# Varying a minibinder against an acyl carrier protein

The binder covers a mostly helical surface of an acyl carrier protein from Acidobacteriota, where hydrophobic side chains lie among acidic and other polar ones. It is an 86-residue minibinder that meets this surface with strands, a loop and a helix.

Target sequence: MASQSDLVGFNSRDQHFESYDECVNMSEQRGPVDLSARVIQVIAHTQRIPAEQVQLDSTFEELKIDSLDGINIIFALENEFGINIPDEGVQNLRSVRQTVEGVKKLVEEKQAVPPGVA

Starting binder sequence: PPMREERVERVDGVDVTAVLEDTPEGLLLTVTGRDGDRERTLRVVLRDGRPVRYDEPGQPEFDWDKDMPMALVMRRMIKAVRRRRQ

Co-folded model of the target and the binder:
């Protein structure tokens, strides 16, 4: 059976419109939420634990992540996001939140072009 | 003959020896860190470019603070292997 769902919400011109959610799905880009969830999934998959157990406030010690596990997580993150995590970043990782923040910073630096300096 | 490569690095005062050997199970990487009288060894096998803990009894638990130089050298060697196989 062919799928044919995408047009349903459109023809109506949409609700109150404007441009609201549907139109600018890129309004905030949801980047922080997207990156956080992806990092959490990488950690959970690498450790073979439910994603529910991996919270932003979790430490690697609480999750029983040793340094070899950490290196594997870092390799998986580098592959997932196309980044290179420097040794300084590896040394400082002790929690899920620090990992998310480090990945965000590197992703932003990889794509960043400072505006306003013309 | 089977490939064997050895590197010795000093990282943060720790002497780290990493040995890479070709085996039927893949590339075996043995990393030993010496800091004074302490010595720790970890072995991993590279499969599809990822380090997998070699299933061997008696492997020690790693201490994040004390074993970080060893982990950094391990990471460097794995990256070098990936570059050669690209």
């Amino acid at each position: 059976m062919a799928s044919q769902s995408d047009l349903v919400g459109f023809n109506s011109r949409d609700q109150h419109f404007e441009s609201y959610d549907e139109c600018v799905n890129m309004s905030e880009q949801r980047g922080p939420v997207d990156l956080s969830a992806r990092v959490i999934q990488v950690i959970a998959h690498t450790q073979r634990i439910p994603a529910e157990q991996v919270q932003l406030d979790s430490t690697f010690e609480e999750l029983k992540i040793d340094s070899l596990d950490g290196i594997n997580i870092i390799f998986a993150l580098e592959n997932e996001f196309g980044i290179n995590i420097p040794d300084e970043g590896v040394q400082n990782l002790r929690s899920v939140r620090q990992t998310v923040e480090g990945v965000k910073k590197l992703v932003e630096e990889k794509q960043a072009v400072p505006p306003g300096v013309a | 003959p089977p490939m064997r490569e050895e590197r010795v690095e000093r990282v943060d005062g720790v002497d780290v020896t990493a040995v890479l050997e070709d085996t039927p199970e893949g590339l075996l990487l043995t990393v030993t860190g010496r800091d004074g009288d302490r010595e720790r060894t970890l072995r991993v096998v590279l499969r599809d470019g990822r380090p997998v803990r070699y299933d061997e009894p008696g492997q020690p638990e790693f201490d994040w603070d004390k074993d970080m130089p060893m982990a950094l050298v391990m990471r460097r060697m794995i990256k070098a292997v990936r570059r050669r196989r690209q």

Nothing here is measured: structures and binding outcomes alike are computed. Each variant alters the best design so far, initially the starting binder, and residues belong to the binder unless marked as the target's.

1. With phenylalanine in place of Arg53 and leucine in place of Met68, predicted binding falls far below that of the starting design. On its strand, Arg53 forms a salt bridge with target Asp66; the uncharged ring lies against target Leu68 and Asn72 but cannot replace that bridge. In the helix, the new leucine keeps target Gln91 but loses target Val90. Either change could be responsible.

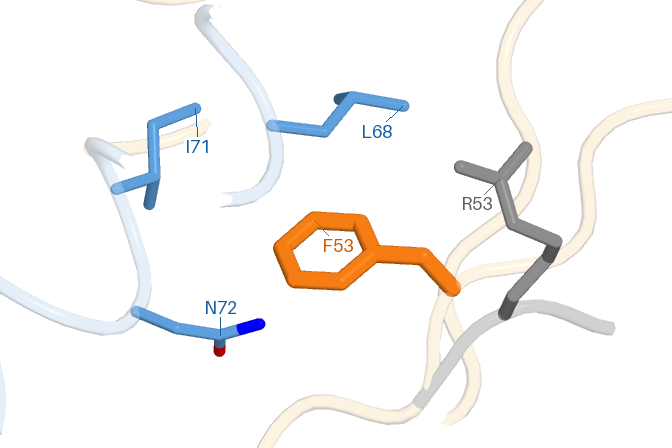
Phenylalanine (orange) in place of Arg53 (gray, old binder overlaid on the new pose), with target Leu68, Ile71 and Asn72 in blue. In every panel, a dashed line is a polar contact in that particular model; the text follows the consensus of the predictions, so the two can differ.

2. The variant with proline in place of Asp65 and alanine in place of Arg75 is predicted to bind less avidly than the starting design. From the helix, Arg75 pairs with target Glu78 and Asp87 and hydrogen-bonds to the backbone of target Ile85. Alanine only grazes the surface, while proline removes the loop's salt bridge to target Arg94.

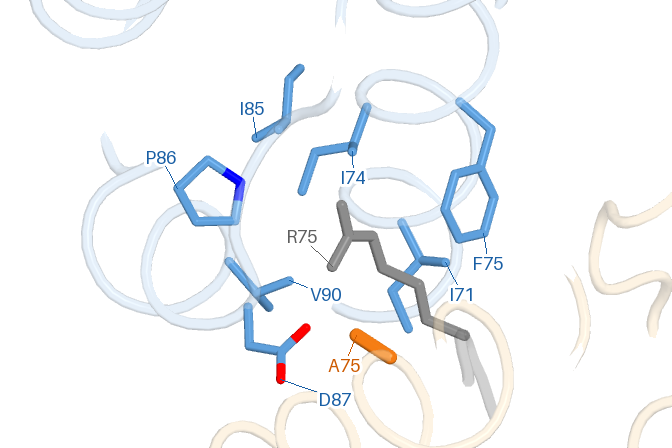
Alanine in place of Arg75, with target Ile71, Phe75, Ile85, Asp87 and Val90.

3. Threonine in place of Val8, with proline in place of Glu61, appears beneficial to predicted binding, and both are carried forward. Position 8 has no lasting target contact, and Pro61 only brushes target Asp66. Next door, however, the Phe62 backbone gains hydrogen bonds to target Asp66 and Ser67. Proline may steady the loop, and removing a negative charge near an aspartate may also help.

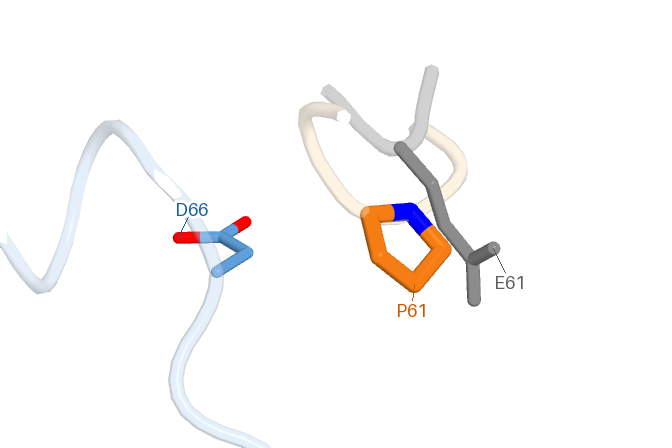
Proline in place of Glu61, with target Asp66.

4. Aspartate in place of Glu56, with threonine in place of Arg76, produces much looser modelled binding than the best design so far. Glu56 gives up only a faint contact with target Leu68, but short, neutral threonine loses the helix's salt bridge to target Asp87. The Phe62 backbone also loses its hydrogen bonds to the target, so the damage may be spread across the interface.

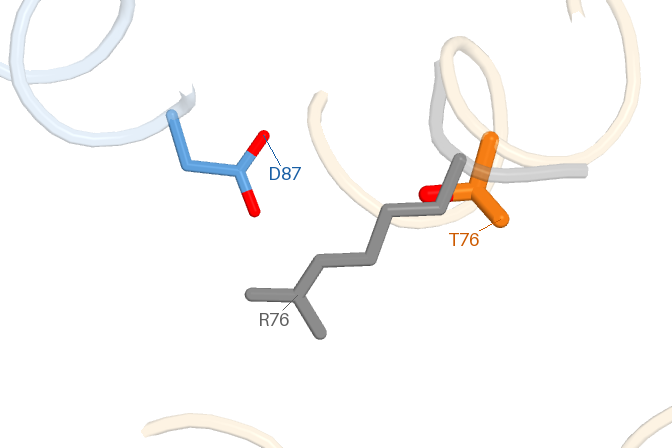
Threonine in place of Arg76, with target Asp87.

5. Next to the best design so far, the variant with lysine in place of Phe62, tyrosine in place of Ala71 and isoleucine in place of Arg82 is predicted to bind worse. Lys62 gains a salt bridge to target Asp66, but the loop sheds backbone hydrogen bonds. Tyr71 reaches more of the target, while Ile82 loses target Phe75. The gains apparently fail to cover the losses.

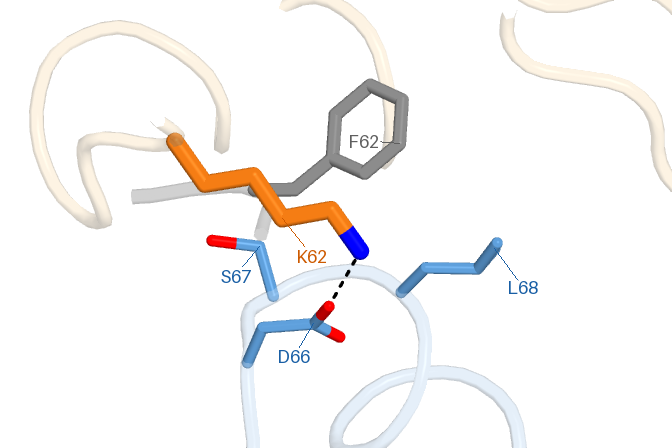
Lysine in place of Phe62, with target Asp66, Ser67 and Leu68.

6. Introduced together, valine in place of Leu28, leucine in place of Ala71 and tryptophan in place of Val81 improve predicted binding, and all are kept. Where alanine meets only target Ile71, the longer leucine also reaches target Ser67. Better filling of this space is a plausible cause, since positions 28 and 81 make no steady target contact, though they could act indirectly.

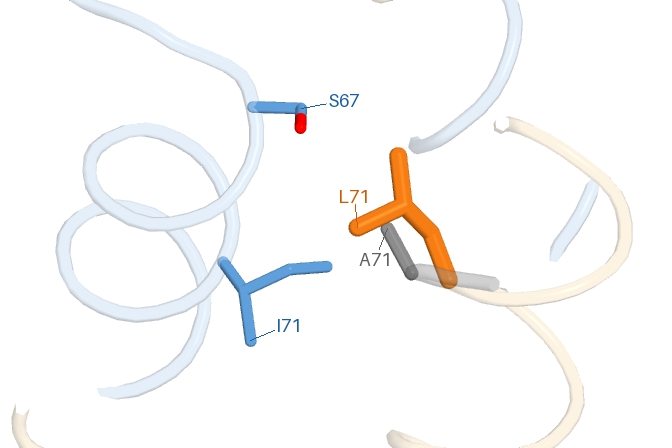
Leucine in place of Ala71, with target Ser67 and Ile71.

7. Tyrosine in place of Asp12, with lysine in place of Arg75, leaves computed binding about level with the best design so far, and neither is kept. Lysine retains the links to target Glu78 and Ile85 and rests against target Ile74, Phe75 and Val90, but loses the bridge to target Asp87. Tyr12 adds a hydrogen bond to target Gln91, which may offset that loss.

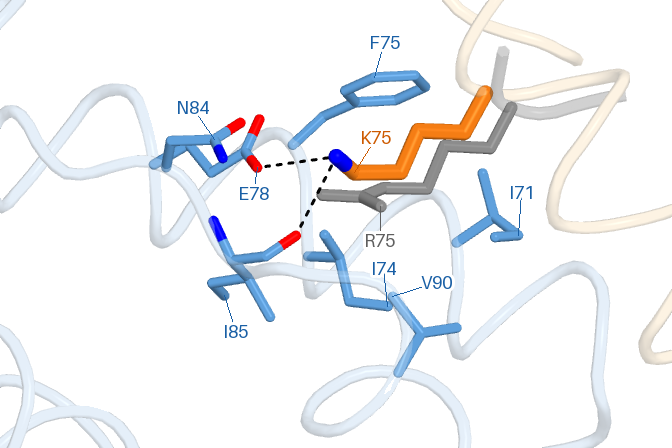
Lysine in place of Arg75, with target Ile74, Phe75, Glu78, Ile85 and Val90.

8. The variant with valine in place of Arg53, glutamine in place of Leu72 and lysine in place of Arg76 is expected to bind far less avidly than the best design so far. The binder shifts, and the salt bridges from positions 53 and 76 disappear, even though lysine is still positive. Polar Gln72 also gives up leucine's contacts with target Val90 and Gln91.

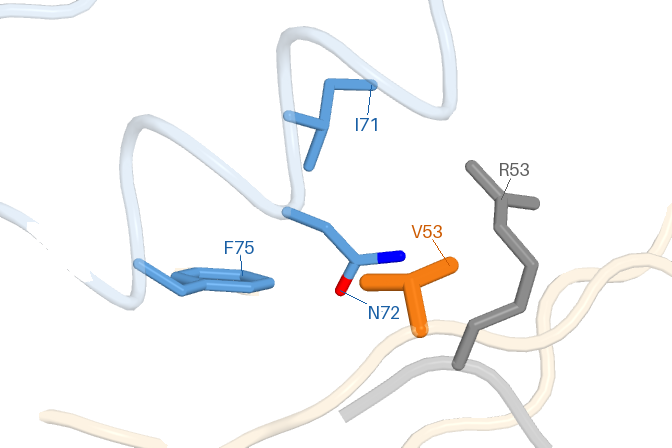
Valine in place of Arg53, old binder overlaid on the new pose, with target Ile71, Asn72 and Phe75.

9. Tyrosine in place of Met68, with leucine in place of Lys79, appears highly detrimental to predicted binding. Leucine preserves lysine's contact with target Phe75 but lacks the charged tip that engages target Glu78 and Asn84. Tyr68 touches target Gln91 yet misses target Val90, which flexible methionine may reach more easily.

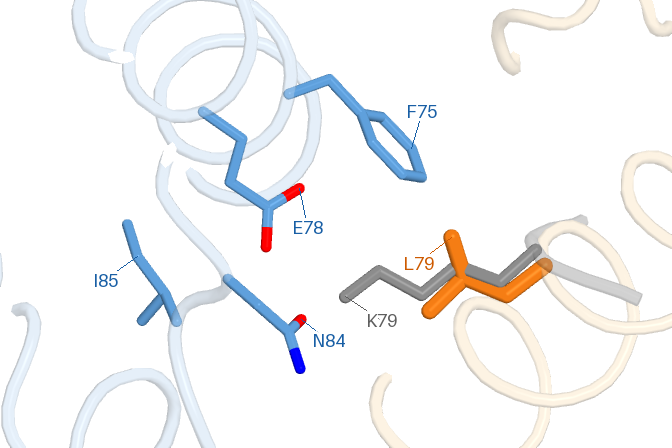
Leucine in place of Lys79, with target Phe75, Glu78, Asn84 and Ile85.

10. Combining methionine in place of Asp65, glutamine in place of Leu71 and glycine in place of Arg76 produces much looser computed binding than the best design so far. Gln71 keeps leucine's partners and adds a hydrogen bond to the backbone of target Ser67. However, positions 65 and 76 lose their bridges to target Arg94 and Asp87, respectively, and glycine may also weaken the helix.

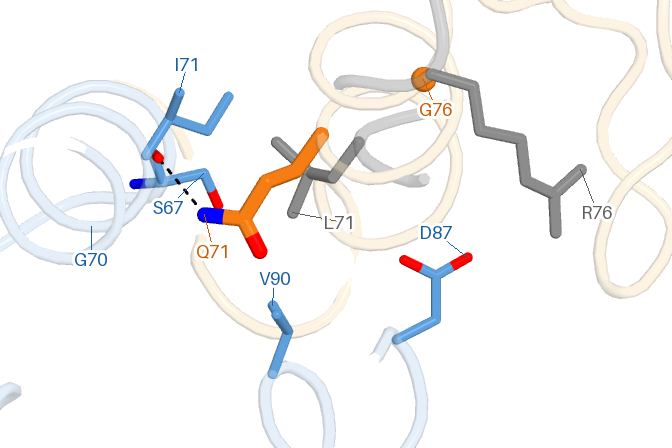
Glutamine in place of Leu71 and glycine in place of Arg76, with target Ser67, Ile71 and Asp87.

11. Beside the best design so far, the variant with asparagine in place of Asp12, phenylalanine in place of Arg53 and histidine in place of Lys79 is predicted to bind far worse. Position 12 has little contact to lose. Phe53 again trades the bridge to target Asp66 for packing, and histidine, shorter than lysine and usually neutral, scarcely reaches target Glu78 and Asn84.

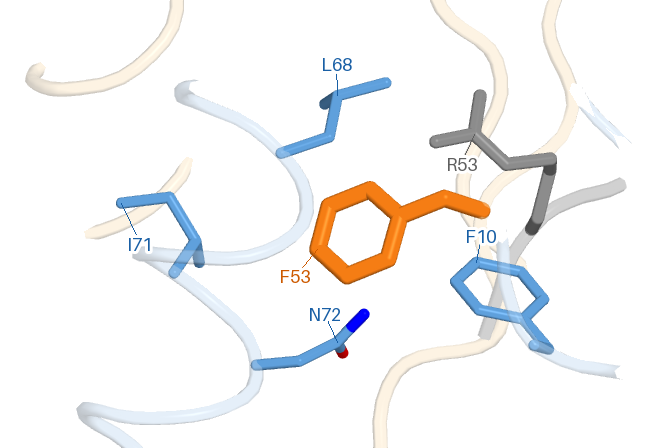
Phenylalanine in place of Arg53, old binder overlaid on the new pose, with target Phe10, Leu68, Ile71 and Asn72.

12. Introduced together, tryptophan in place of Val44 and tyrosine in place of Trp64 are a large setback for modelled binding. Position 44 touches target Leu68 either way. In the loop, tyrosine stays against target Arg94 and hydrogen-bonds to the backbone of target Leu93, but loses tryptophan's contacts with target Phe60, Ile65, Asp66, Ser67 and Gly70. The smaller ring probably cannot span this site.

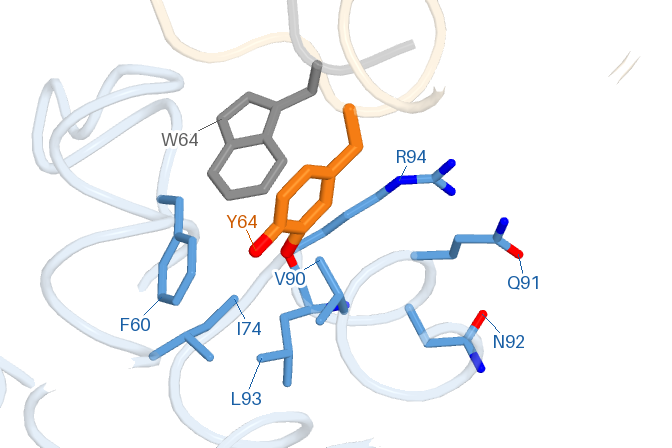
Tyrosine in place of Trp64, with target Phe60, Leu93 and Arg94.

13. With isoleucine in place of Val16 and alanine in place of Asp63, predicted binding rises above that of the best design so far, and both are carried forward. Position 16 stays off the interface. Asp63 only skims target Ser67, whereas Ala63 hydrogen-bonds to it through the backbone. Shedding negative charge may let the loop settle, even though Asp65 loses its bridge to target Arg94.

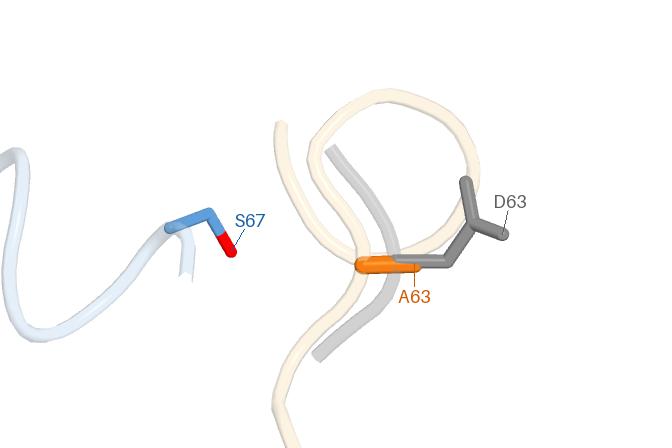
Alanine in place of Asp63, with target Ser67.

14. The variant with arginine in place of Phe62 and tyrosine in place of Ile78 is expected to bind far less avidly than the best design so far. Arg62 keeps the backbone hydrogen bond to target Asp66 but loses those to target Ser67, suggesting a less well seated loop. Tyr78 still meets target Phe75, though Arg50 and Arg82 no longer do.

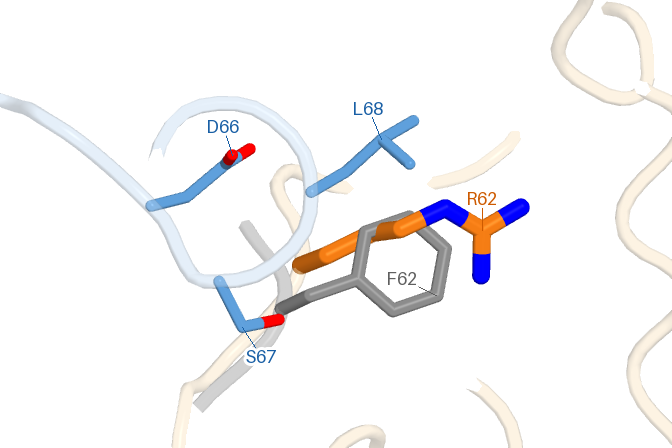
Arginine in place of Phe62, with target Asp66, Ser67 and Leu68.

15. Phenylalanine in place of both Arg53 and Pro61 appears detrimental to computed binding. Phe61 rests on target Asp66 as proline does. The likelier cause is position 53, where the ring forfeits arginine's bridges to target Asp66 and Asp69, while nearby Pro51 loses its hydrogen bond to target Asn72.

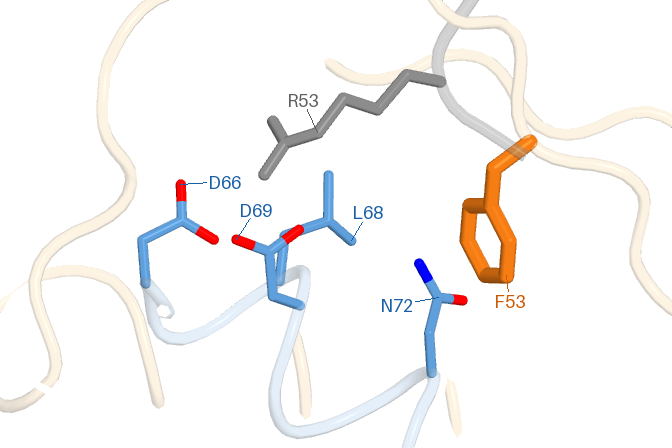
Phenylalanine in place of Arg53, with target Asp66, Leu68, Asp69 and Asn72.

16. Glutamate in place of Arg50, with tyrosine in place of Ile78, produces predicted binding roughly equivalent to the best design so far, and neither is kept. Tyr78 preserves isoleucine's contact with target Phe75. Positions 50 and 51 let go of the target, but Val52 picks up target Phe75 and Tyr54 engages target Leu68 and Asn72, perhaps compensating.

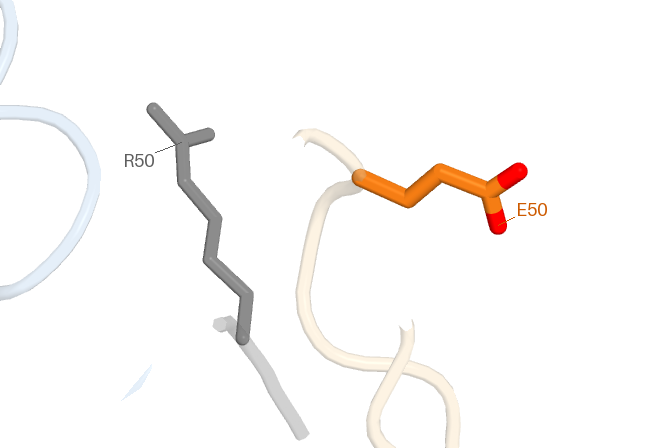
Glutamate in place of Arg50, old binder overlaid on the new pose, with no target residue near enough to draw.

The best design overall is variant 13, which also carries the changes from variants 3 and 6. It is predicted to bind far better than the starting binder, and its interface is modelled with confidence.

Final binder sequence: PPMREERTERVDGVDITAVLEDTPEGLVLTVTGRDGDRERTLRVVLRDGRPVRYDEPGQPPFAWDKDMPMLLVMRRMIKAWRRRRQ

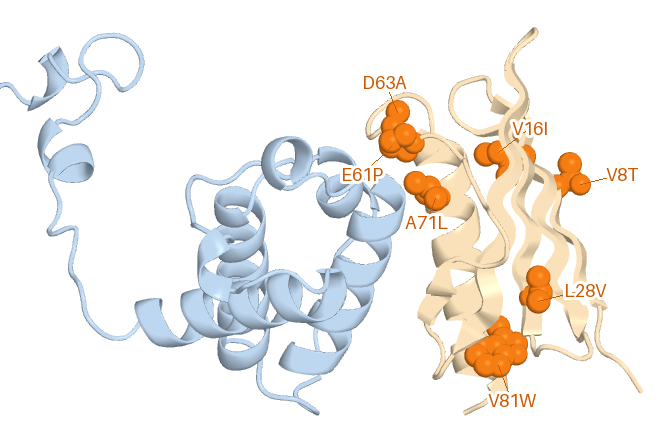
The final complex, with the target pale blue, the binder pale orange and side chains that differ from the start as orange spheres.

Because no change is tested alone, each position's needs are inferred. The predictions favor long, positive side chains facing the target's acids: Arg53 for target Asp66 and Asp69, Arg76 for target Asp87, and Lys79 with arginine or perhaps lysine at 75 for target Glu78. They also favor hydrophobic cover, with Leu71 on target Ile71, Leu72 on target Val90, Met68 nearby, and isoleucine or tyrosine at 78 on target Phe75.

In the loop, the predictions favor Pro61, Phe62 and Ala63, an uncharged stretch whose backbone bonds to target Asp66 and Ser67, followed by the broad ring of Trp64. They argue against positive side chains at 62, a smaller ring at 64, alanine at 75, and giving up the salt bridges at 53, 76 or 79, even where packing remains.